Side-chain preferences of a minibinder against a YlxR domain-containing protein

The binder covered a surface made largely of strands and loops on a YlxR domain-containing protein from Alphaproteobacteria. The strands offered aliphatic side chains, while the loops mixed prolines with acidic and basic residues. All structures and outcomes described here were computed rather than measured, with effects on binding estimated from modelled interfaces.

Target sequence: MSDPVRRCIATGQTRKKEELLRFVVSPDGLLVLDIRGKLPGRGIWISCSRTDIELACKKGLFSRSAKQKITVPESLAESVENALAARCLNTLGLGRRSGLVKTGFAKVEASLKAGKAAVLLAANDGSEDGRKKLRWLAASLPIVELFSSAELSQALGQGNSVHASLVRGGLTDKFLVEVSKLAGFRNQDDEGERTGSE

Starting sequence of the 82-residue helical minibinder: MNEEDLTPEEKKAYENLKKAKKKDEALGGGNLGSLLAEGLNEFLADFENTPEFDKLSDEESSAKGKEKMEIFYRLKEKVLAQ

Predicted complex (target, then binder):
């Protein structure tokens, strides 16, 4: 009873509601992502996974679940990723304005050494040297590398933001839940192309 | 409908709708559904990211979400008829 569950339309498997994405159908048949779970209507539930979203679009599973024809854009997975990323960055920005975020290598390093950080954020396009040192200090903490320096800089209101830390608290717990959903749509590996300086 | 008679909330929905319509036209059409979904999500997110929203009960939040969807879709009919 205290852990309500829903069935994912792509896998057929039952999971806790908070591990799934909720969609609803608008009055004129438009598929709407319901990030906060508060929109009215019958919920359509699916895993927080790019692969499952793309499968559901390809096989018409949203229409089948809704029992009606609906408008589902071809790029739904990209729209979901963007919405989830914006959610994460918005929460991070609120944390910054609330005094819960340290930014910059020196301040983040100090926060980690003092045991005051609960999360390390490192831009996925930052330098390897800075990343290695802070990751070592944060070995027992969640480390979030889902965002570019441009995304972090915009969210934090500070240019060239490549490192940040969050203190323990409810906002950080909310952020980590939001990040866990985004992780199914973003690759944390930065193995790009095999660069040929040929 | 006269834009001066719109509430601030309605005006915001109206601007999101106009933005979606203009963007679809600039892309040559065929993207309106996705752009309307983005517009609706942006409209809802503006309120959902406020301390006021975080204070609402589940019932109040659901009722507010319904109210905002109804505003968006009522104004959609007017914007797309232009």
């Amino acid at each position: 009873m205290s852990d309500p569950v829903r069935r994912c339309i792509a896998t057929g498997q039952t999971r806790k509601k908070e591990e799934l994405l909720r969609f609803v159908v608008s009055p004129d048949g438009l598929l709407v992502l319901d990030i906060r779970g508060k929109l009215p209507g019958r919920g359509i539930w699916i895993s927080c996974s790019r692969t499952d979203i793309e499968l559901a679009c390809k096989k018409g599973l949203f229409s089948r679940s809704a029992k009606q024809k609906i408008t589902v854009p071809e790029s739904l997975a990209e729209s979901v990723e963007n919405a989830l990323a914006a959610r994460c960055l918005n929460t991070l920005g609120l944390g910054r304005r609330s005094g819960l975020v340290k930014t910059g290598f020196a301040k983040v390093e100090a926060s980690l050494k003092a045991g005051k950080a609960a999360v390390l954020l490192a831009a996925n396009d930052g330098s390897e040297d800075g990343r290695k040192k802070l990751r070592w200090l944060a070995a027992s903490l969640p480390i979030v590398e889902l965002f570019s320096s441009a995304e972090l800089s915009q969210a934090l209101g500070q240019g060239n933001s490549v490192h940040a830390s969050l203190v323990r608290g409810g906002l950080t717990d909310k952020f980590l839940v939001e990040v866990s959903k985004l992780a199914g749509f973003r690759n944390q590996d930065d193995e790009g192309e095999r660069t040929g300086s040929e | 409908m006269n834009e001066e008679d719109l509430t601030p909330e309605e005006k915001k929905a109206y601007e999101n709708l106009k933005k979606a319509k203009k963007k679809d036209e600039a892309l040559g059409g065929g993207n309106l559904g996705s752009l309307l979904a983005e517009g609706l999500n942006e409209f809802l997110a503006d309120f959902e990211n406020t301390p006021e929203f975080d204070k609402l009960s589940d019932e109040e939040s659901s009722a507010k979400g319904k109210e905002k969807m109804e505003i968006f879709y009522r104004l959609k009919e007017k914007v797309l008829a232009q």

In the starting model, binder helix 2 lay against target L30, V32, L39 and P73. Helix 3 met target R36, and helix 4 reached from target K38 and P40 to S26, P27 and D28. Each candidate was made from, and compared with, the best design so far, termed the incumbent.

(1) Candidate S62W, assessed against the target, showed a predicted loss in affinity. Binder S62, in helix 4, had only grazed target K38 and P40, and with tryptophan there the complex could not be modelled reliably. The indole may have been too bulky for the site. The starting design remained the incumbent.

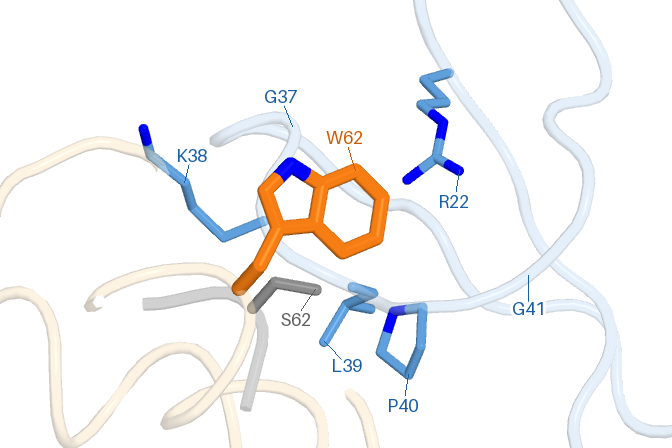
Binder substitution S62W near target K38, L39 and P40, with the old side chain in gray, the new one in orange and target residues in blue. Only one of the repeated predictions is pictured each time, with dashes for its possible hydrogen bonds; the text goes by what most predictions agree on, which may be fewer bonds.

(2) The L44R/S62A form was predicted to grip the target less tightly and was set aside. Binder L44, in helix 2, had rested against target L39, but the candidate had no dependable placement. A charge at this nonpolar contact was a plausible cause, although its effect could not be separated from removal of the serine hydroxyl.

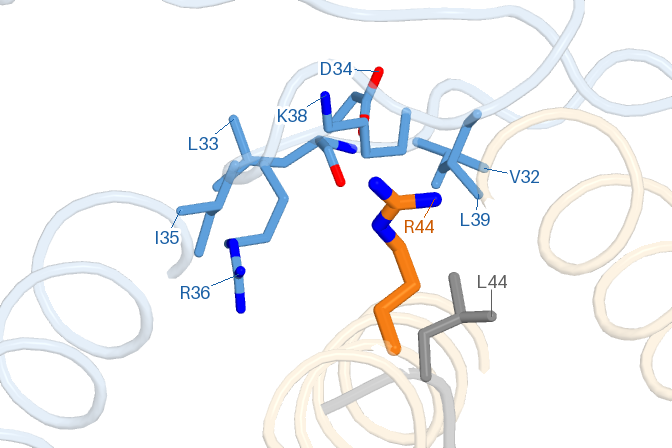
L44R, with the candidate laid onto the earlier pose, beside target V32 through L39.

(3) Upon L36F, the complex was predicted to form far more readily, and the candidate became the incumbent. Leucine and phenylalanine alike merely brushed target L30 from helix 2. Elsewhere, binder E38 approached the like charge of target E74, and binder Y73 lost its packing against target S26. These contacts did not explain the large gain.

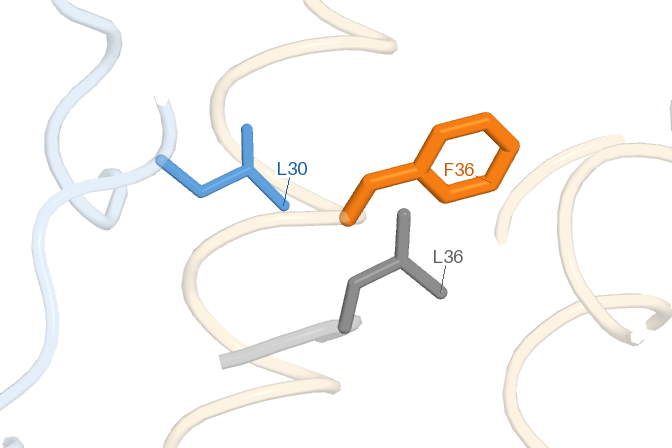
L36F beside target L30.

(4) The binder with K76R was a weaker predicted hit than the incumbent, so lysine was retained. Both side chains formed a salt bridge from helix 4 to target D28. Binder Y73 gained a hydrogen bond to target S26 and binder E38 moved away from target E74, but binder E48 lost a backbone hydrogen bond with target R87. This mixed exchange offered no clear cause.

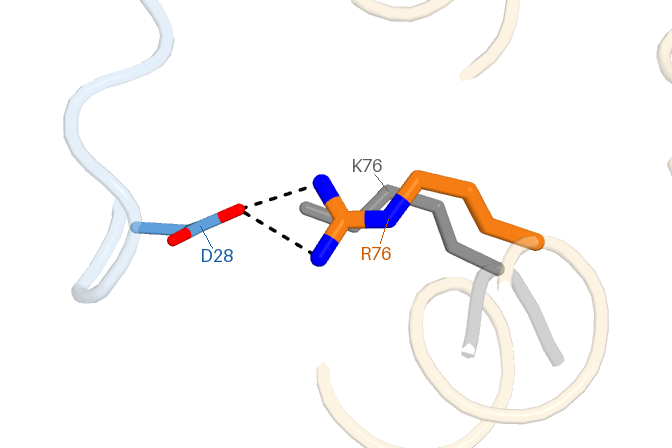
K76R beside target D28.

(5) The prediction was that L35V weakened binding, and it was not kept. Binder L35 had lightly touched target E74, whereas valine made no consistent target contact, although binder S34 gained a hydrogen bond to the E74 backbone. Shorter and β-branched, valine may have supported helix 2 less well.

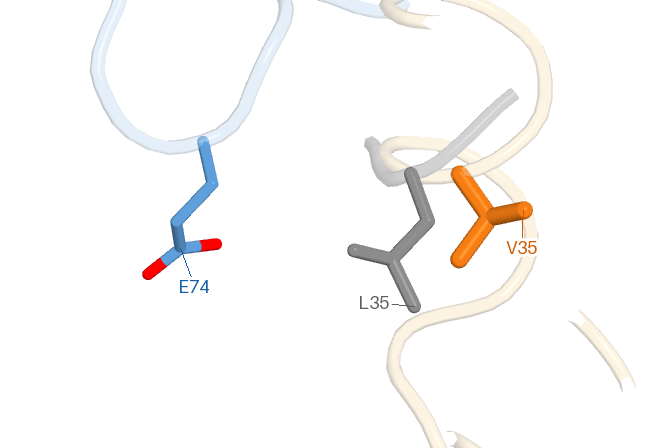
L35V beside target E74.

(6) The S61A variant was computed to bind more tightly than the incumbent and replaced it. Alanine preserved the packing against target K38. Binder E38 gained a hydrogen bond to the backbone of target E74, while binder E48 lost its backbone bond with target R87. Alanine's greater helix propensity may have steadied helix 4 without sacrificing the local contact.

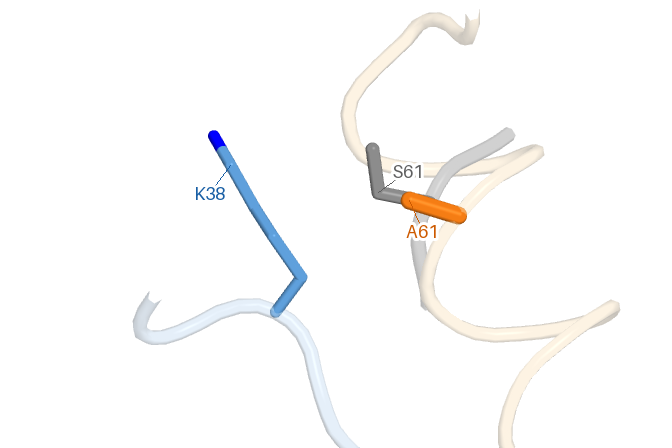
S61A beside target K38.

(7) Candidate K66R, evaluated against the target, showed essentially no change in predicted affinity. From helix 4, lysine had skimmed target P40, and arginine settled against it more fully. The closer contact brought no evident benefit, and the incumbent stood.

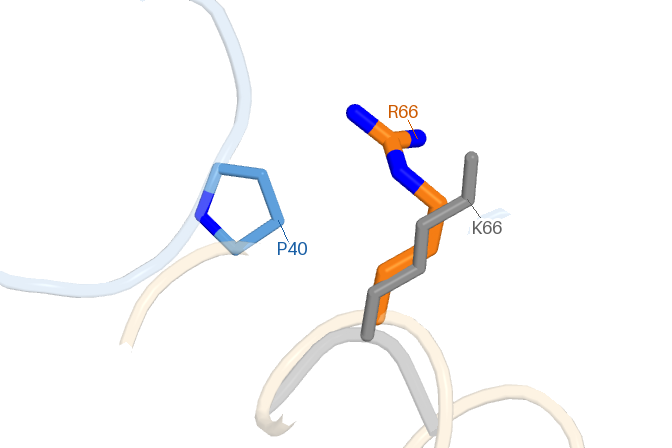
K66R beside target P40.

(8) The A37V form was expected to hold the target far less tightly and was rejected. Binder A37, in helix 2, had nestled against target L30, T71 and P73, whereas valine only grazed L30 and L31. The binder shifted, gaining packing through its L44 and Y73 but losing contacts from its S34 and E38 to target V72, P73 and E74. The site apparently lacked room for two more methyl groups.

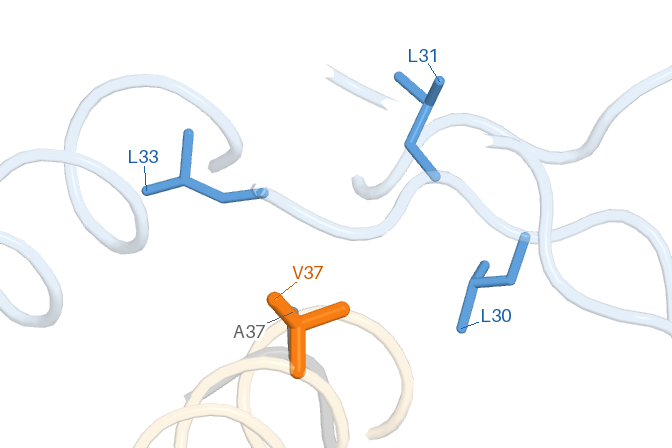
A37V, with the old binder laid onto the new pose, beside target L30, L31 and L33.

(9) Upon F53D, the complex was predicted to form less readily, leaving the incumbent in place. Binder F53, in helix 3, had lain against target R36 and K38. Aspartate scarcely reached R36 and made no salt bridge despite the complementary charge. Binder F47 gained contacts with target R36 and L39, while binder S34, L44 and E48 each lost an interaction, suggesting a disturbance beyond the substituted site.

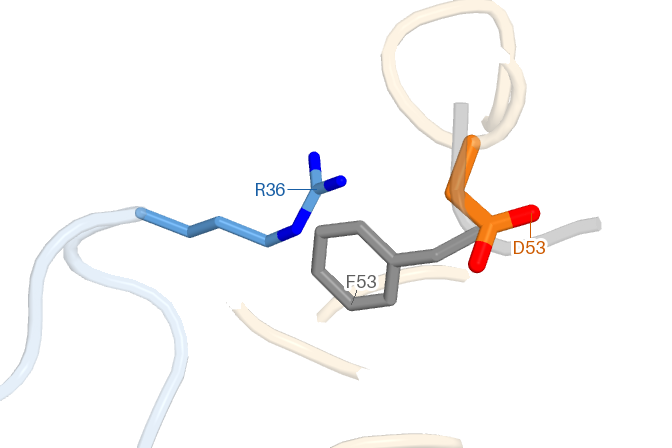
F53D, with the old binder laid onto the new pose, beside target R36.

(10) With M69H, the binder was a far weaker predicted hit and was discarded. Methionine in helix 4 had spanned target S26, P27 and P40, but histidine lost P40. Binder S34 also traded its hydrogen bond to target V72 for bonds to E74, and binder E38 lost its hold on that loop. A rigid, polar ring probably fitted between the prolines less well than a flexible, nonpolar chain.

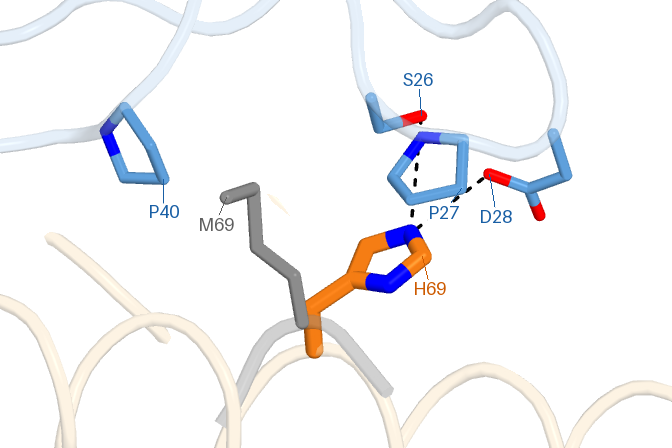
M69H beside target S26, P27, D28 and P40.

(11) The expectation from the models was that K66M strengthened binding, and it was carried forward. Where lysine had hardly met target P40, methionine packed against both P27 and P40. Binder S34 gained a backbone-to-backbone hydrogen bond with target E74, although binder E38 lost contacts with that loop. Since arginine had not helped, the benefit plausibly came from an uncharged chain reaching both prolines.

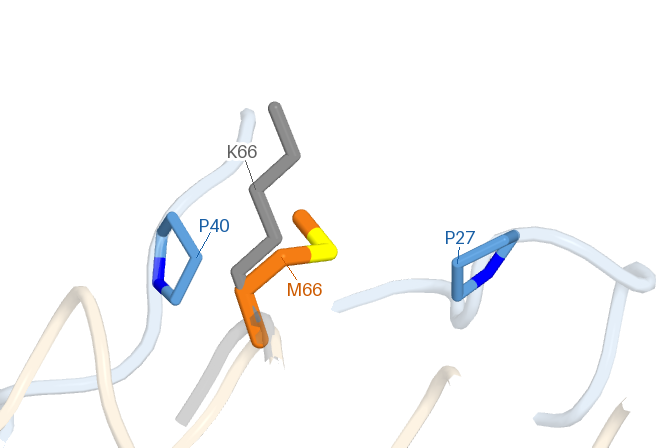
K66M beside target P27 and P40.

(12) The L27K/L44I variant was modelled as binding more tightly than the incumbent and succeeded it. In helix 1, binder L27 had made no lasting target contact, whereas lysine formed a salt bridge with target E74. Isoleucine kept leucine's contact with target V32 and added L39. Both changes suited their surroundings, but neither was tested alone, so the credit could not be assigned.

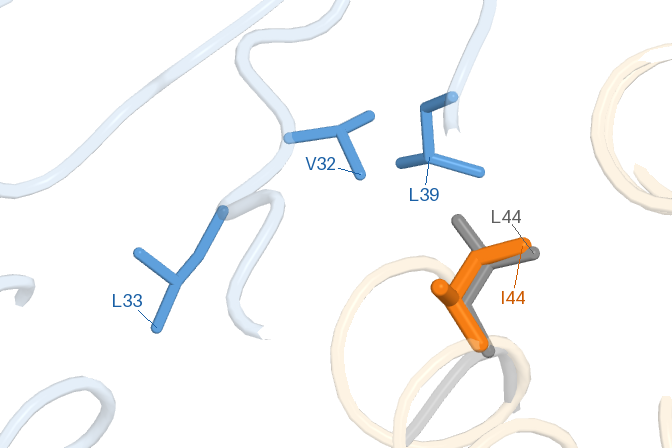
L44I beside target V32, L33 and L39.

(13) Candidate G33D, assessed against the target, showed about the same predicted affinity and was not adopted. Glycine and aspartate both made only marginal contact with target L30 and T71, suggesting that this helix 2 position lay at a tolerant edge of the interface.

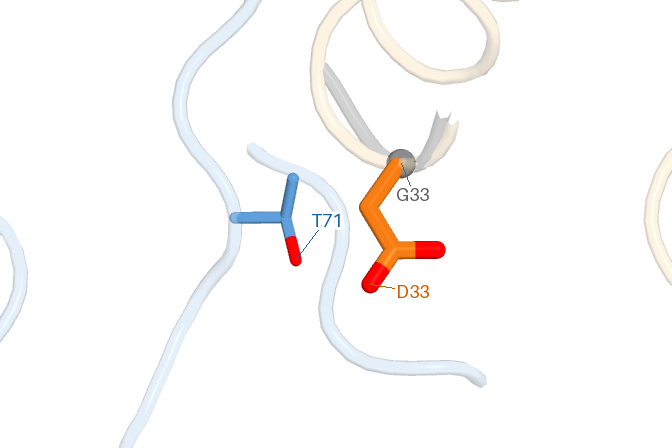
G33D beside target T71.

(14) The A37Q form was predicted to grip the target far less tightly, so alanine stayed. Glutamine kept contact with target L30 and P73 and added packing and a hydrogen bond at L31. However, target E74 lost its salt bridge with binder K27 and its hydrogen bonds with binder S34. As with valine, extra bulk seemed to disrupt the hold on this loop.

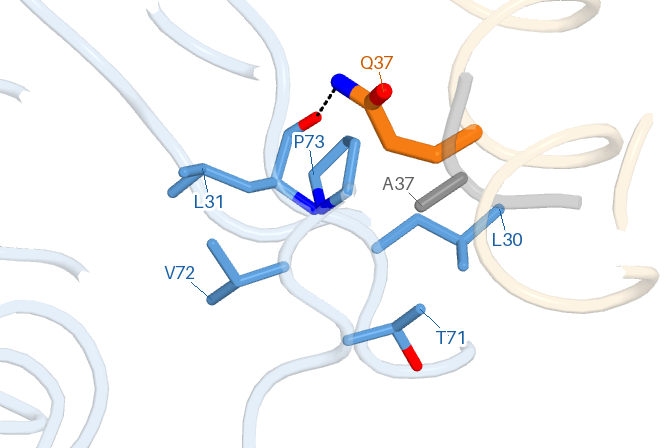
A37Q beside target L30, L31, T71, V72 and P73.

(15) Upon F53A, the complex was expected to form about as readily, and the incumbent was retained. Packing against target R36 and K38 gave way to a backbone hydrogen bond with R36. Binder N49 lost its hydrogen bond to target R87, and binder M66 its contact with target P27. The ring thus appeared dispensable, suggesting that the earlier penalty arose from aspartate itself, although the incumbents differed.

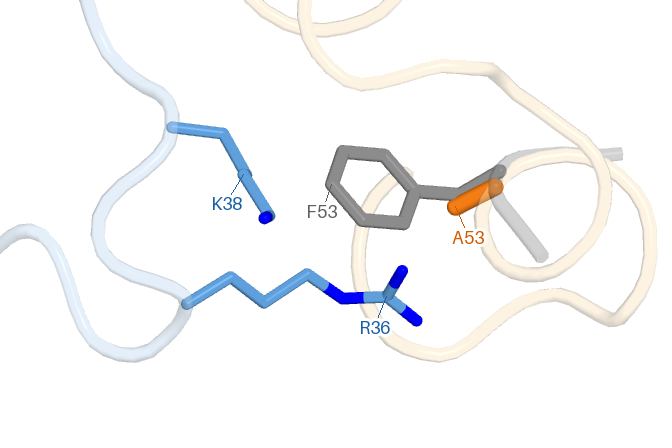
F53A beside target R36 and K38.

(16) The binder with S34N/K76Y was a far weaker predicted hit than the incumbent and was dropped. Binder S34 had packed against and hydrogen-bonded to target E74, and binder K76 had paired with target D28. No trustworthy arrangement emerged for the candidate. Tyrosine could not supply that charge pair, and asparagine may have fitted the loop poorly, but their contributions were not separable.

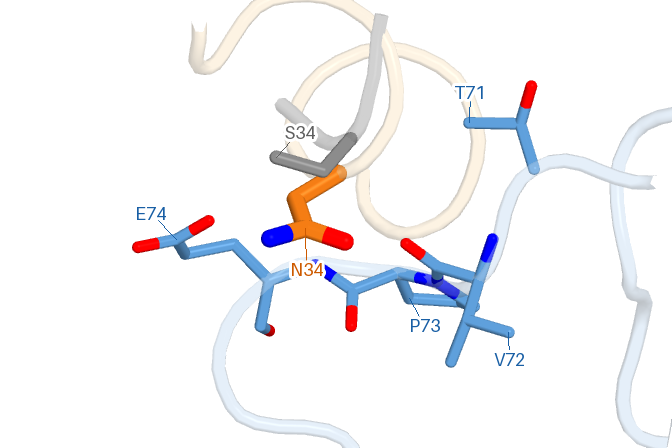
S34N, with the candidate laid onto the earlier pose, beside target T71 through E74.

The best design was candidate 12, which carried L27K/L36F/L44I/S61A/K66M. It was predicted to bind far better than the starting design, and its interface was modelled with confidence.

Final sequence: MNEEDLTPEEKKAYENLKKAKKKDEAKGGGNLGSLFAEGLNEFIADFENTPEFDKLSDEEASAKGMEKMEIFYRLKEKVLAQ

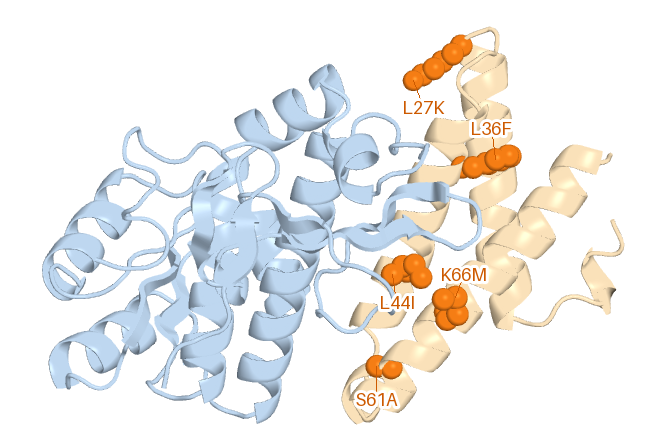
The whole final complex, with the target in pale blue, the binder in pale orange and side chains that differ from the start as orange spheres.

Overall, the predictions favored nonpolar packing flanked by complementary charges. Aliphatic binder residues L40 and I44 covered target L30, V32 and L39, while the flexible M66 and M69 of the binder covered target P27 and P40. Binder K27 and K76 paired with target E74 and D28, and binder D54 and D58 with target R36 and K38. Polar binder residues S34 and N41 supplied hydrogen bonds to target E74 and the strand backbone, respectively. Within the binder, the models preferred alanine at positions 37 and 61, leucine over valine at 35 and, for unexplained reasons, phenylalanine at 36.

The clearest single changes to avoid, by these predictions, were a larger side chain at binder position 37 and histidine at 69, followed by aspartate at 53, tryptophan at 62 and arginine at 76. The pairs S34N/K76Y and L44R/S62A were also disfavored, the former strongly.